# Substitutions in a minibinder against a phage terminase small subunit

The target was the phage terminase small subunit from Rhizobium leguminosarum, possibly just one domain of it.

Target sequence: MDAHHHHLLTLACEALDQTESCRETIERDGQTFTDRFGQPKERPEVSIMHNSRLAFARLVRELDLDFDGGSDTARPPALRSNRR

Starting binder, the first reference: DEGLLSFIIKTMRTIRKAFSEDYLEKAAKGDDDDEIDDELEFLEAILRLLRIIRKLLPKLADVSPPIAAALSASAASLEKKYKKLYNKLKKKRS

Backbone model:
């Protein structure tokens, strides 16, 4: 098992836990509070949840690409044969 | 090695706990379109992760075949459940 896959899964798990924690807080306490002008203001947990969801989706996509090993047909072309 | 199995089990527990039918029914009832799109993206990521877990389990050297099969079946059951909810929410969006 590759350490890189383990790290990606760990980070994805942590992002999932964070977004679920924020979601529970928002469900319990609401997305907004009322400011002194009667206008709703967004709770910080809304932004944290959104960012955690984006991080989770990115990590899962990265893990999916690395897990499949998807380029067994071609190696990266970056190296030249005369690099020594 | 045994750390990766432990993370897979924990992740599946979090997914099962986090996505109760009550949560998904609230999302489906008609928050605005931007919130529905956010939920769809999140559900898609969850479904992708469950598929990855199903691919990973047979490759783990420290997991007996019956245990790997049981965990894969559990992941498939979760995937089926949330795919139905994903499709329901997507229909509401369109």
């Amino acid at each position: 098992m590759d350490a890189h896959h383990h790290h990606l899964l760990t980070l994805a798990c942590e992002a999932l836990d964070q977004t679920e924690s924020c979601r529970e807080t928002i469900e319990r306490d609401g997305q907004t509070f009322t400011d002194r002008f009667g206008q709703p203001k967004e709770r910080p947990e809304v932004s944290i949840m959104h960012n955690s969801r984006l991080a989770f989706a990115r990590l899962v996509r990265e893990l999916d690409l690395d897990f499949d090993g998807g380029s067994d047909t071609a190696r990266p072309p970056a190296l030249r044969s005369n690099r020594r | 090695d045994e750390g990766l199995l432990s993370f897979i089990i924990k992740t599946m527990r979090t997914i099962r706990k986090a996505f109760s039918e009550d949560y998904l029914e609230k999302a489906a009832k008609g928050d605005d379109d931007d919130e529905i799109d956010d939920e769809l993206e999140f559900l898609e990521a969850i479904l992708r992760l469950l598929r990855i877990i199903r691919k990973l389990l047979p490759k783990l050297a420290d997991v007996s075949p019956p245990i790997a099969a049981a965990l894969s079946a559990s992941a498939a059951s979760l995937e089926k459940k949330y795919k139905k909810l994903y499709n329901k929410l997507k229909k509401k969006r369109s």

All structures and binding effects here, however plausible, were computed rather than measured.

## Glu38 and Arg55

The prediction for glutamate in place of Asp38 and arginine in place of Lys55, both in the binder's third helix, was essentially no change. The longer Glu38 hydrogen-bonded to target His50, which aspartate had only grazed. Arg55 kept the salt bridge to target Asp68 but stopped packing against Phe67.

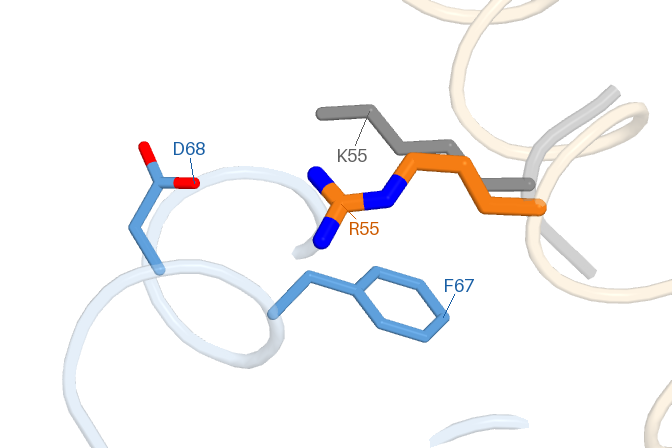
Arginine (orange) in place of Lys55 (gray), with target Phe67 and Asp68 (blue). Dashes in these pictures mark polar contacts in a single prediction; a bond that most other predictions lack is treated as absent in the text.

## Val18 and Phe56

The mutant with valine in place of Ala18 and phenylalanine in place of Leu56 was predicted to be affinity-neutral. Val18, in the first helix, lay against target Glu20 as alanine had. The new ring kept leucine's contact with target Phe67 and reached Met1 and His5, without evident benefit.

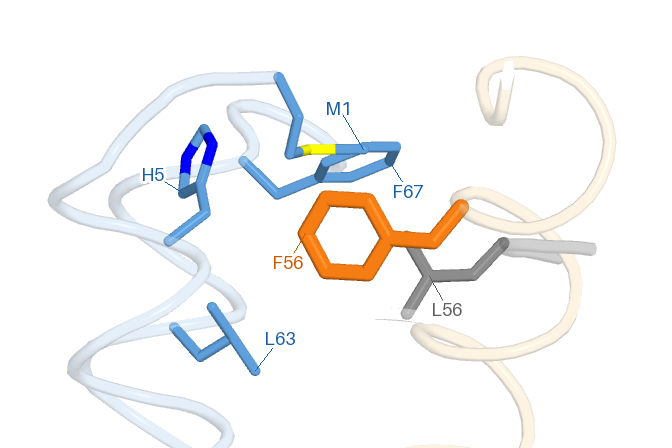
Phenylalanine in place of Leu56, with target Met1, His5 and Phe67.

## Tyr52 and Trp55

With tyrosine in place of Ile52 and tryptophan in place of Lys55, the modelled grip neither tightened nor loosened. Tyr52 kept target Leu63, left Asp64 and reached Leu9 and Phe67. Trp55 packed on Phe67 but gave up the Asp68 salt bridge. Binder Leu56 and Lys59 lost Phe67, so the rings seemed mostly to redistribute the packing.

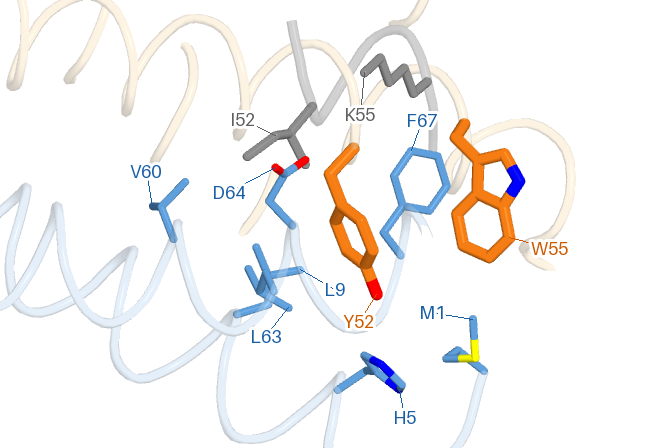
Tyrosine and tryptophan in place of Ile52 and Lys55, with target Leu9, Leu63, Asp64 and Phe67.

## Lys35 and Phe38

Lysine in place of Glu35 and phenylalanine in place of Asp38 were expected to leave the complex about as stable. Neither side chain at binder position 35 engaged the target steadily. Phe38 packed against target His50, Arg53 and Leu54, where aspartate had made little contact, while binder Leu4 lost target Leu9.

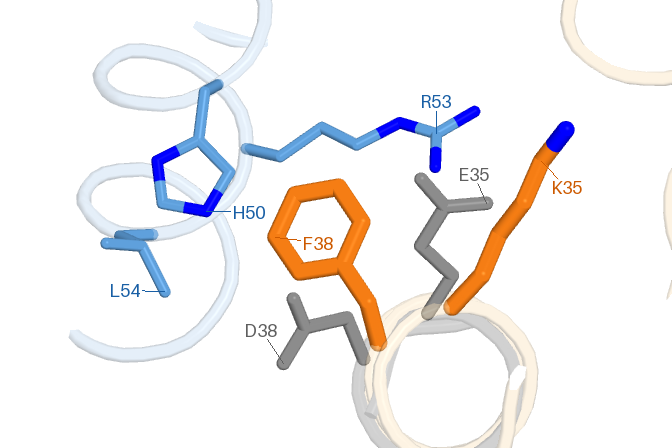
Lysine and phenylalanine in place of Glu35 and Asp38, with target His50, Arg53 and Leu54, and the old binder laid onto the new pose.

## Trp7 and Arg49

With tryptophan in place of Phe7 and arginine in place of Leu49, predicted binding was greatly reduced. The mutant could not be placed reliably, leaving no new contacts to interpret. Phe7, in the first helix, had rested on target His6 and Thr10, and Leu49, in the third, on Phe56 and Val60. Burying a charge against that nonpolar patch was a plausible cause, though tryptophan's bulk could have contributed.

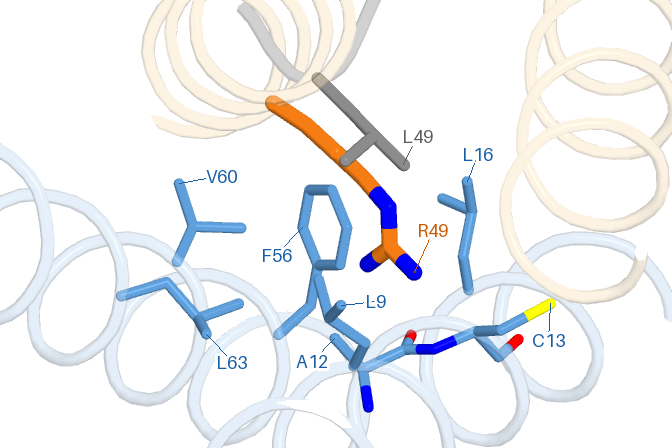
Arginine in place of Leu49, with target residues including Phe56, Val60 and Leu63.

## Met26 and His59

Methionine in place of Lys26 and histidine in place of Lys59 gave no real change in predicted binding. Position 26, in the binder's second helix, lost its salt bridge to target Glu27, and position 59 its packing on target Phe67. Both contacts appeared dispensable.

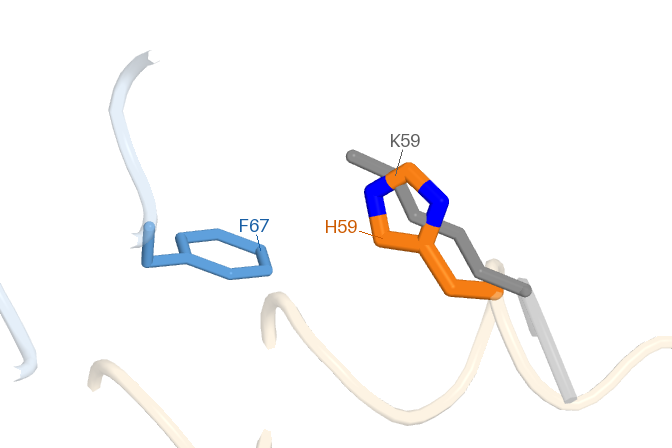
Histidine in place of Lys59, with target Phe67.

## Ile14 and Asn39

Isoleucine in place of Thr14 with asparagine in place of Glu39 was computed to be affinity-neutral. Ile14, in the first helix, kept target Leu16 and exchanged threonine's hydrogen bond to Asp17 for packing. Asn39 held target Arg53 by a hydrogen bond instead of a salt bridge. Binder Phe7 also reached target Cys13.

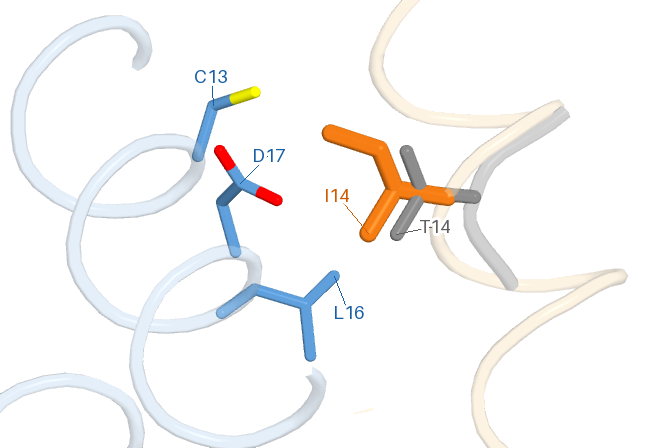
Isoleucine in place of Thr14, with target Cys13, Leu16 and Asp17.

## Lys22 and Trp49

With lysine in place of Asp22 and tryptophan in place of Leu49, the predicted grip stayed much the same. Lys22 removed a like-charge approach to target Glu27 but found no steady partner. Trp49 retained target Phe56 and Val60 and extended to Leu9 and Cys13. The site evidently accepted bulk, suggesting that any trouble from arginine there had come from its charge.

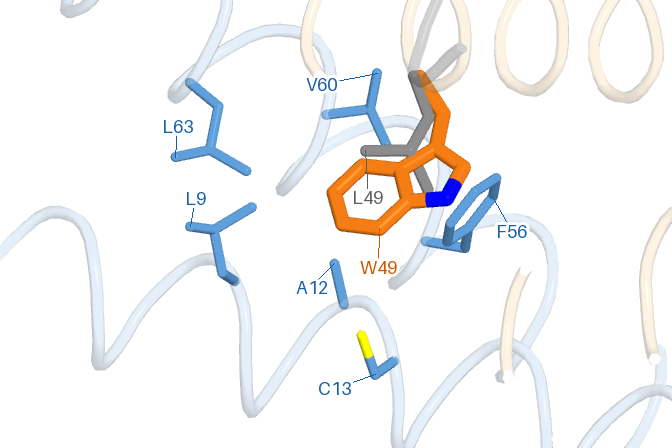
Tryptophan in place of Leu49, with target Leu9, Cys13, Phe56 and Val60.

## Trp42 and Lys51

Tryptophan in place of Phe42 and lysine in place of Arg51 were expected to leave the complex's strength unchanged. Trp42, in the third helix, met the same target residues as phenylalanine: Leu16, Thr19, Arg53 and Phe56. Either ring apparently covered this largely nonpolar surface. Lys51 lost only arginine's glancing contact with target Asp64.

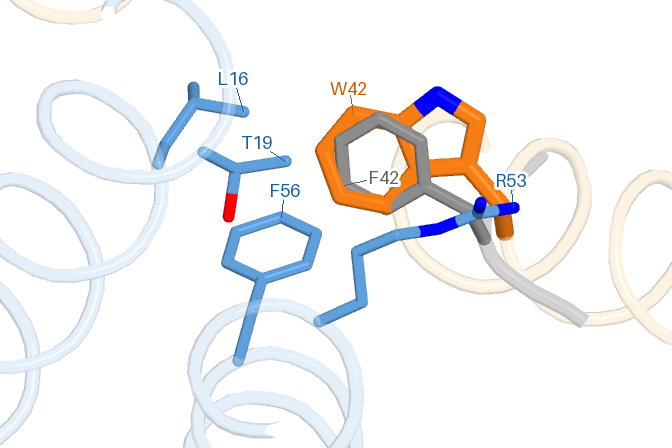
Tryptophan in place of Phe42, with target Leu16, Thr19, Arg53 and Phe56.

## Leu15 and Glu51

With leucine in place of Ile15 and glutamate in place of Arg51, predicted binding was maintained. Leu15 packed on target Leu16 like its isomer, and Glu51 made no steady contact. Binder Arg48 lost target Val60 and its salt bridge to Asp64, while binder Phe7 gained target Cys13.

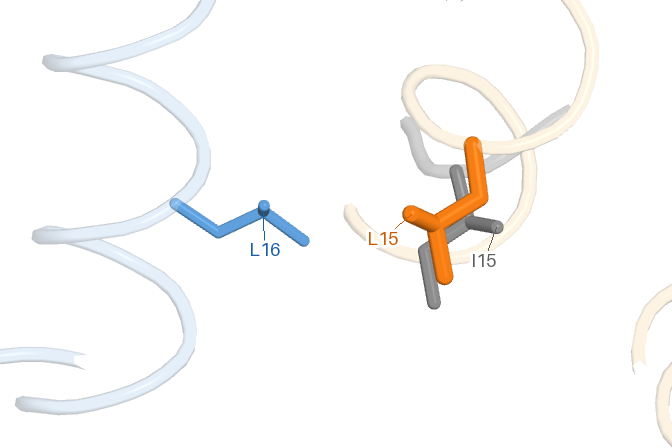
Leucine in place of Ile15, with target Leu16.

## Glu38 and Val45

The prediction for glutamate in place of Asp38 and valine in place of Ala45 was again no change. Glu38 once more hydrogen-bonded to target His50. Val45, in the third helix, added target Val60 to alanine's contacts with Phe56 and Ala57, so there seemed to be spare room but little reward for filling it.

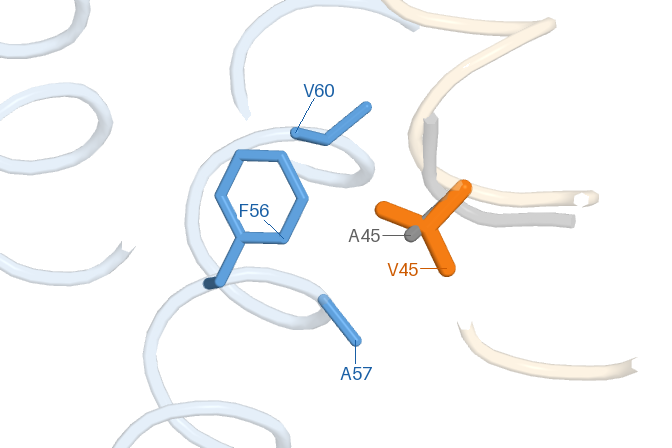
Valine in place of Ala45, with target Phe56, Ala57 and Val60.

## Leu7 and Ile14

The mutant with leucine in place of Phe7 and isoleucine in place of Thr14 was predicted to be affinity-enhancing, and became the reference. Phenylalanine had lain on target His6 and Thr10; Leu7 packed on Leu9, Thr10 and Cys13, perhaps fitting this nonpolar stretch better than a flat ring. Ile14 again packed on target Leu16 and Asp17, and binder Leu4 lost target Leu9. The earlier neutral result with Ile14 hinted at Leu7 as the cause, but neither substitution was tested alone.

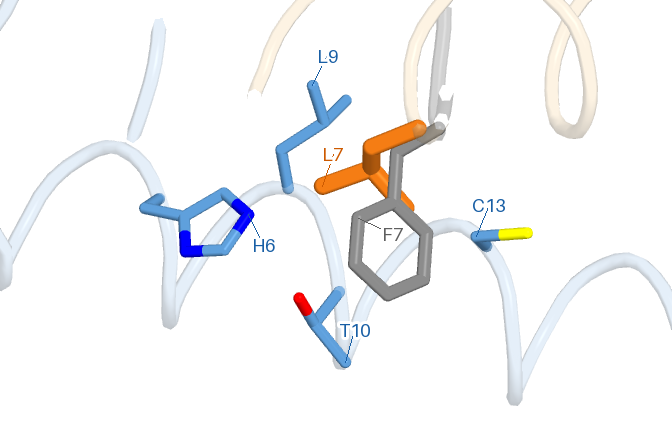
Leucine in place of Phe7, with target His6, Leu9, Thr10 and Cys13.

## Tyr38 and Leu39

With tyrosine in place of Asp38 and leucine in place of Glu39, the modelled grip loosened, and the reference stood. Tyr38 improved on aspartate's faint contacts, packing on target His50 and Arg53 and hydrogen-bonding to the latter. Leu39 lost the Arg53 salt bridge and made no steady contact. That loss may have mattered, but the contacts did not settle the cause.

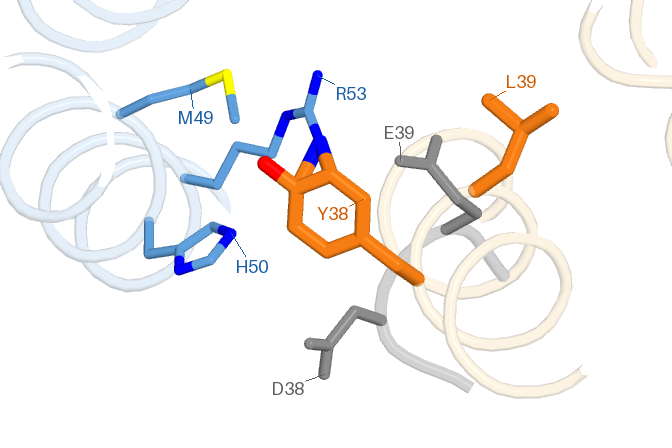
Tyrosine and leucine in place of Asp38 and Glu39, with target Met49, His50 and Arg53.

## Ser1 and Met4

Serine in place of Asp1 and methionine in place of Leu4 were expected to strengthen the complex, and this mutant became the reference. At the binder's N-terminus, aspartate had only brushed target His6, and serine made no steady contact. Met4, in the first helix, kept target Met1 and His6 and added His5. Its flexible side chain may have suited the histidine rings, though removing the aspartate could also have helped.

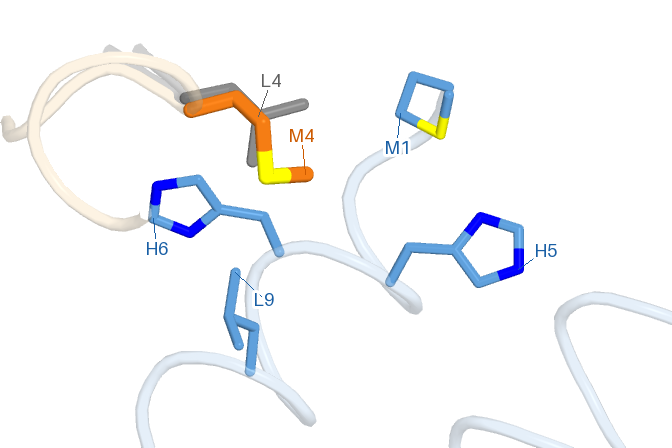
Methionine in place of Leu4, with target Met1, His5, His6 and Leu9.

## Arg17 and Asn39

With arginine in place of Lys17 and asparagine in place of Glu39, predicted binding held steady. The first-helix lysine had only skimmed target Glu20 and Arg23; arginine packed on Glu20 and formed salt bridges with target Asp17 and Glu24. Asn39 again hydrogen-bonded to target Arg53. Competition from water may have limited the value of the new charge pairs.

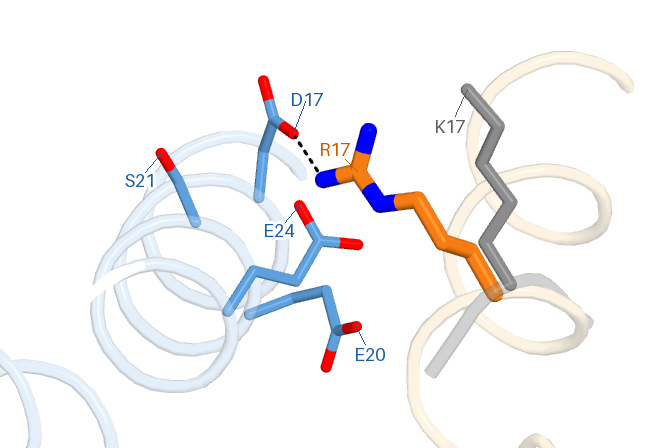
Arginine in place of Lys17, with target Asp17, Glu20 and Glu24.

## Lys39 and Met45

Lysine in place of Glu39 and methionine in place of Ala45 gave no appreciable change in computed binding. Lys39 lost the salt bridge to target Arg53, while Met45 extended alanine's packing to target Val60 and Arg61. Binder Ala18 exchanged its contact with target Glu20 for a backbone hydrogen bond to Arg23. Either the salt bridge was dispensable or these gains offset its loss.

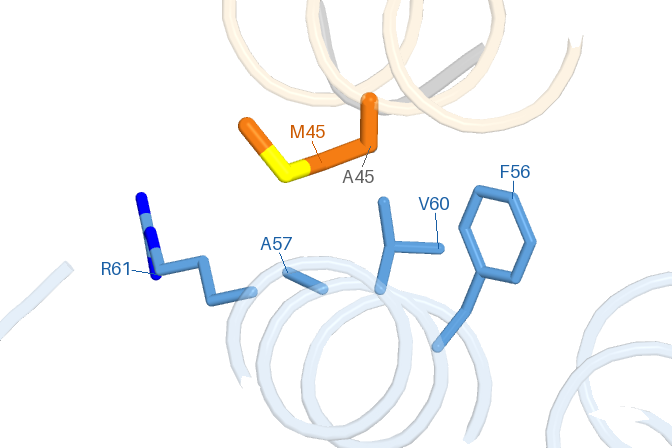
Methionine in place of Ala45, with target Phe56, Ala57, Val60 and Arg61.

## The final design and what the target wants

The best design carried Ser1, Met4, Leu7 and Ile14. It was predicted to bind far better than the starting binder, with a confidently modelled interface.

Final sequence: SEGMLSLIIKTMRIIRKAFSEDYLEKAAKGDDDDEIDDELEFLEAILRLLRIIRKLLPKLADVSPPIAAALSASAASLEKKYKKLYNKLKKKRS

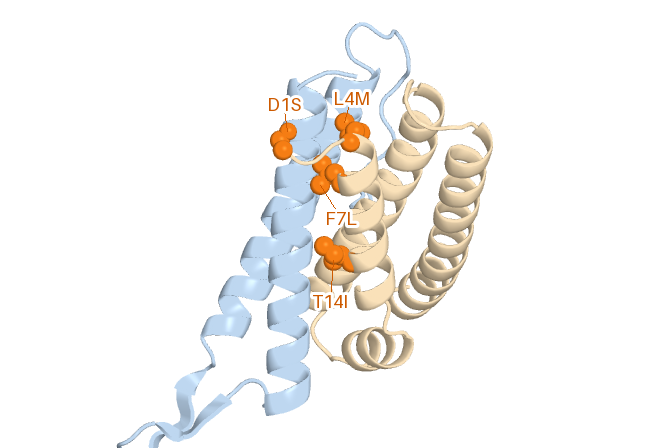
The final complex, with the target pale blue, the binder pale orange and the substituted side chains as orange spheres.

The predictions favored nonpolar, nonaromatic side chains along the binder's first helix: methionine at 4 against target Met1, His5 and His6, leucine at 7 against Leu9, Thr10 and Cys13, and isoleucine at 14 beside Leu16. These came as paired substitutions, one including Ser1, so their individual shares remained uncertain.

In the third helix, they favored keeping an aromatic ring at 42 and hydrophobic residues at 45, 46, 49, 52 and 56, covering the target surface from Phe56 through Val60 and Leu63 to Phe67. Larger side chains there brought no clear gain, nor did new polar contacts elsewhere. Glutamate or asparagine at binder position 39 suited target Arg53, though neither appeared essential. The combinations to avoid were Tyr38 with Leu39 and, above all, Trp7 with Arg49, which put a charge in the nonpolar core of the interface.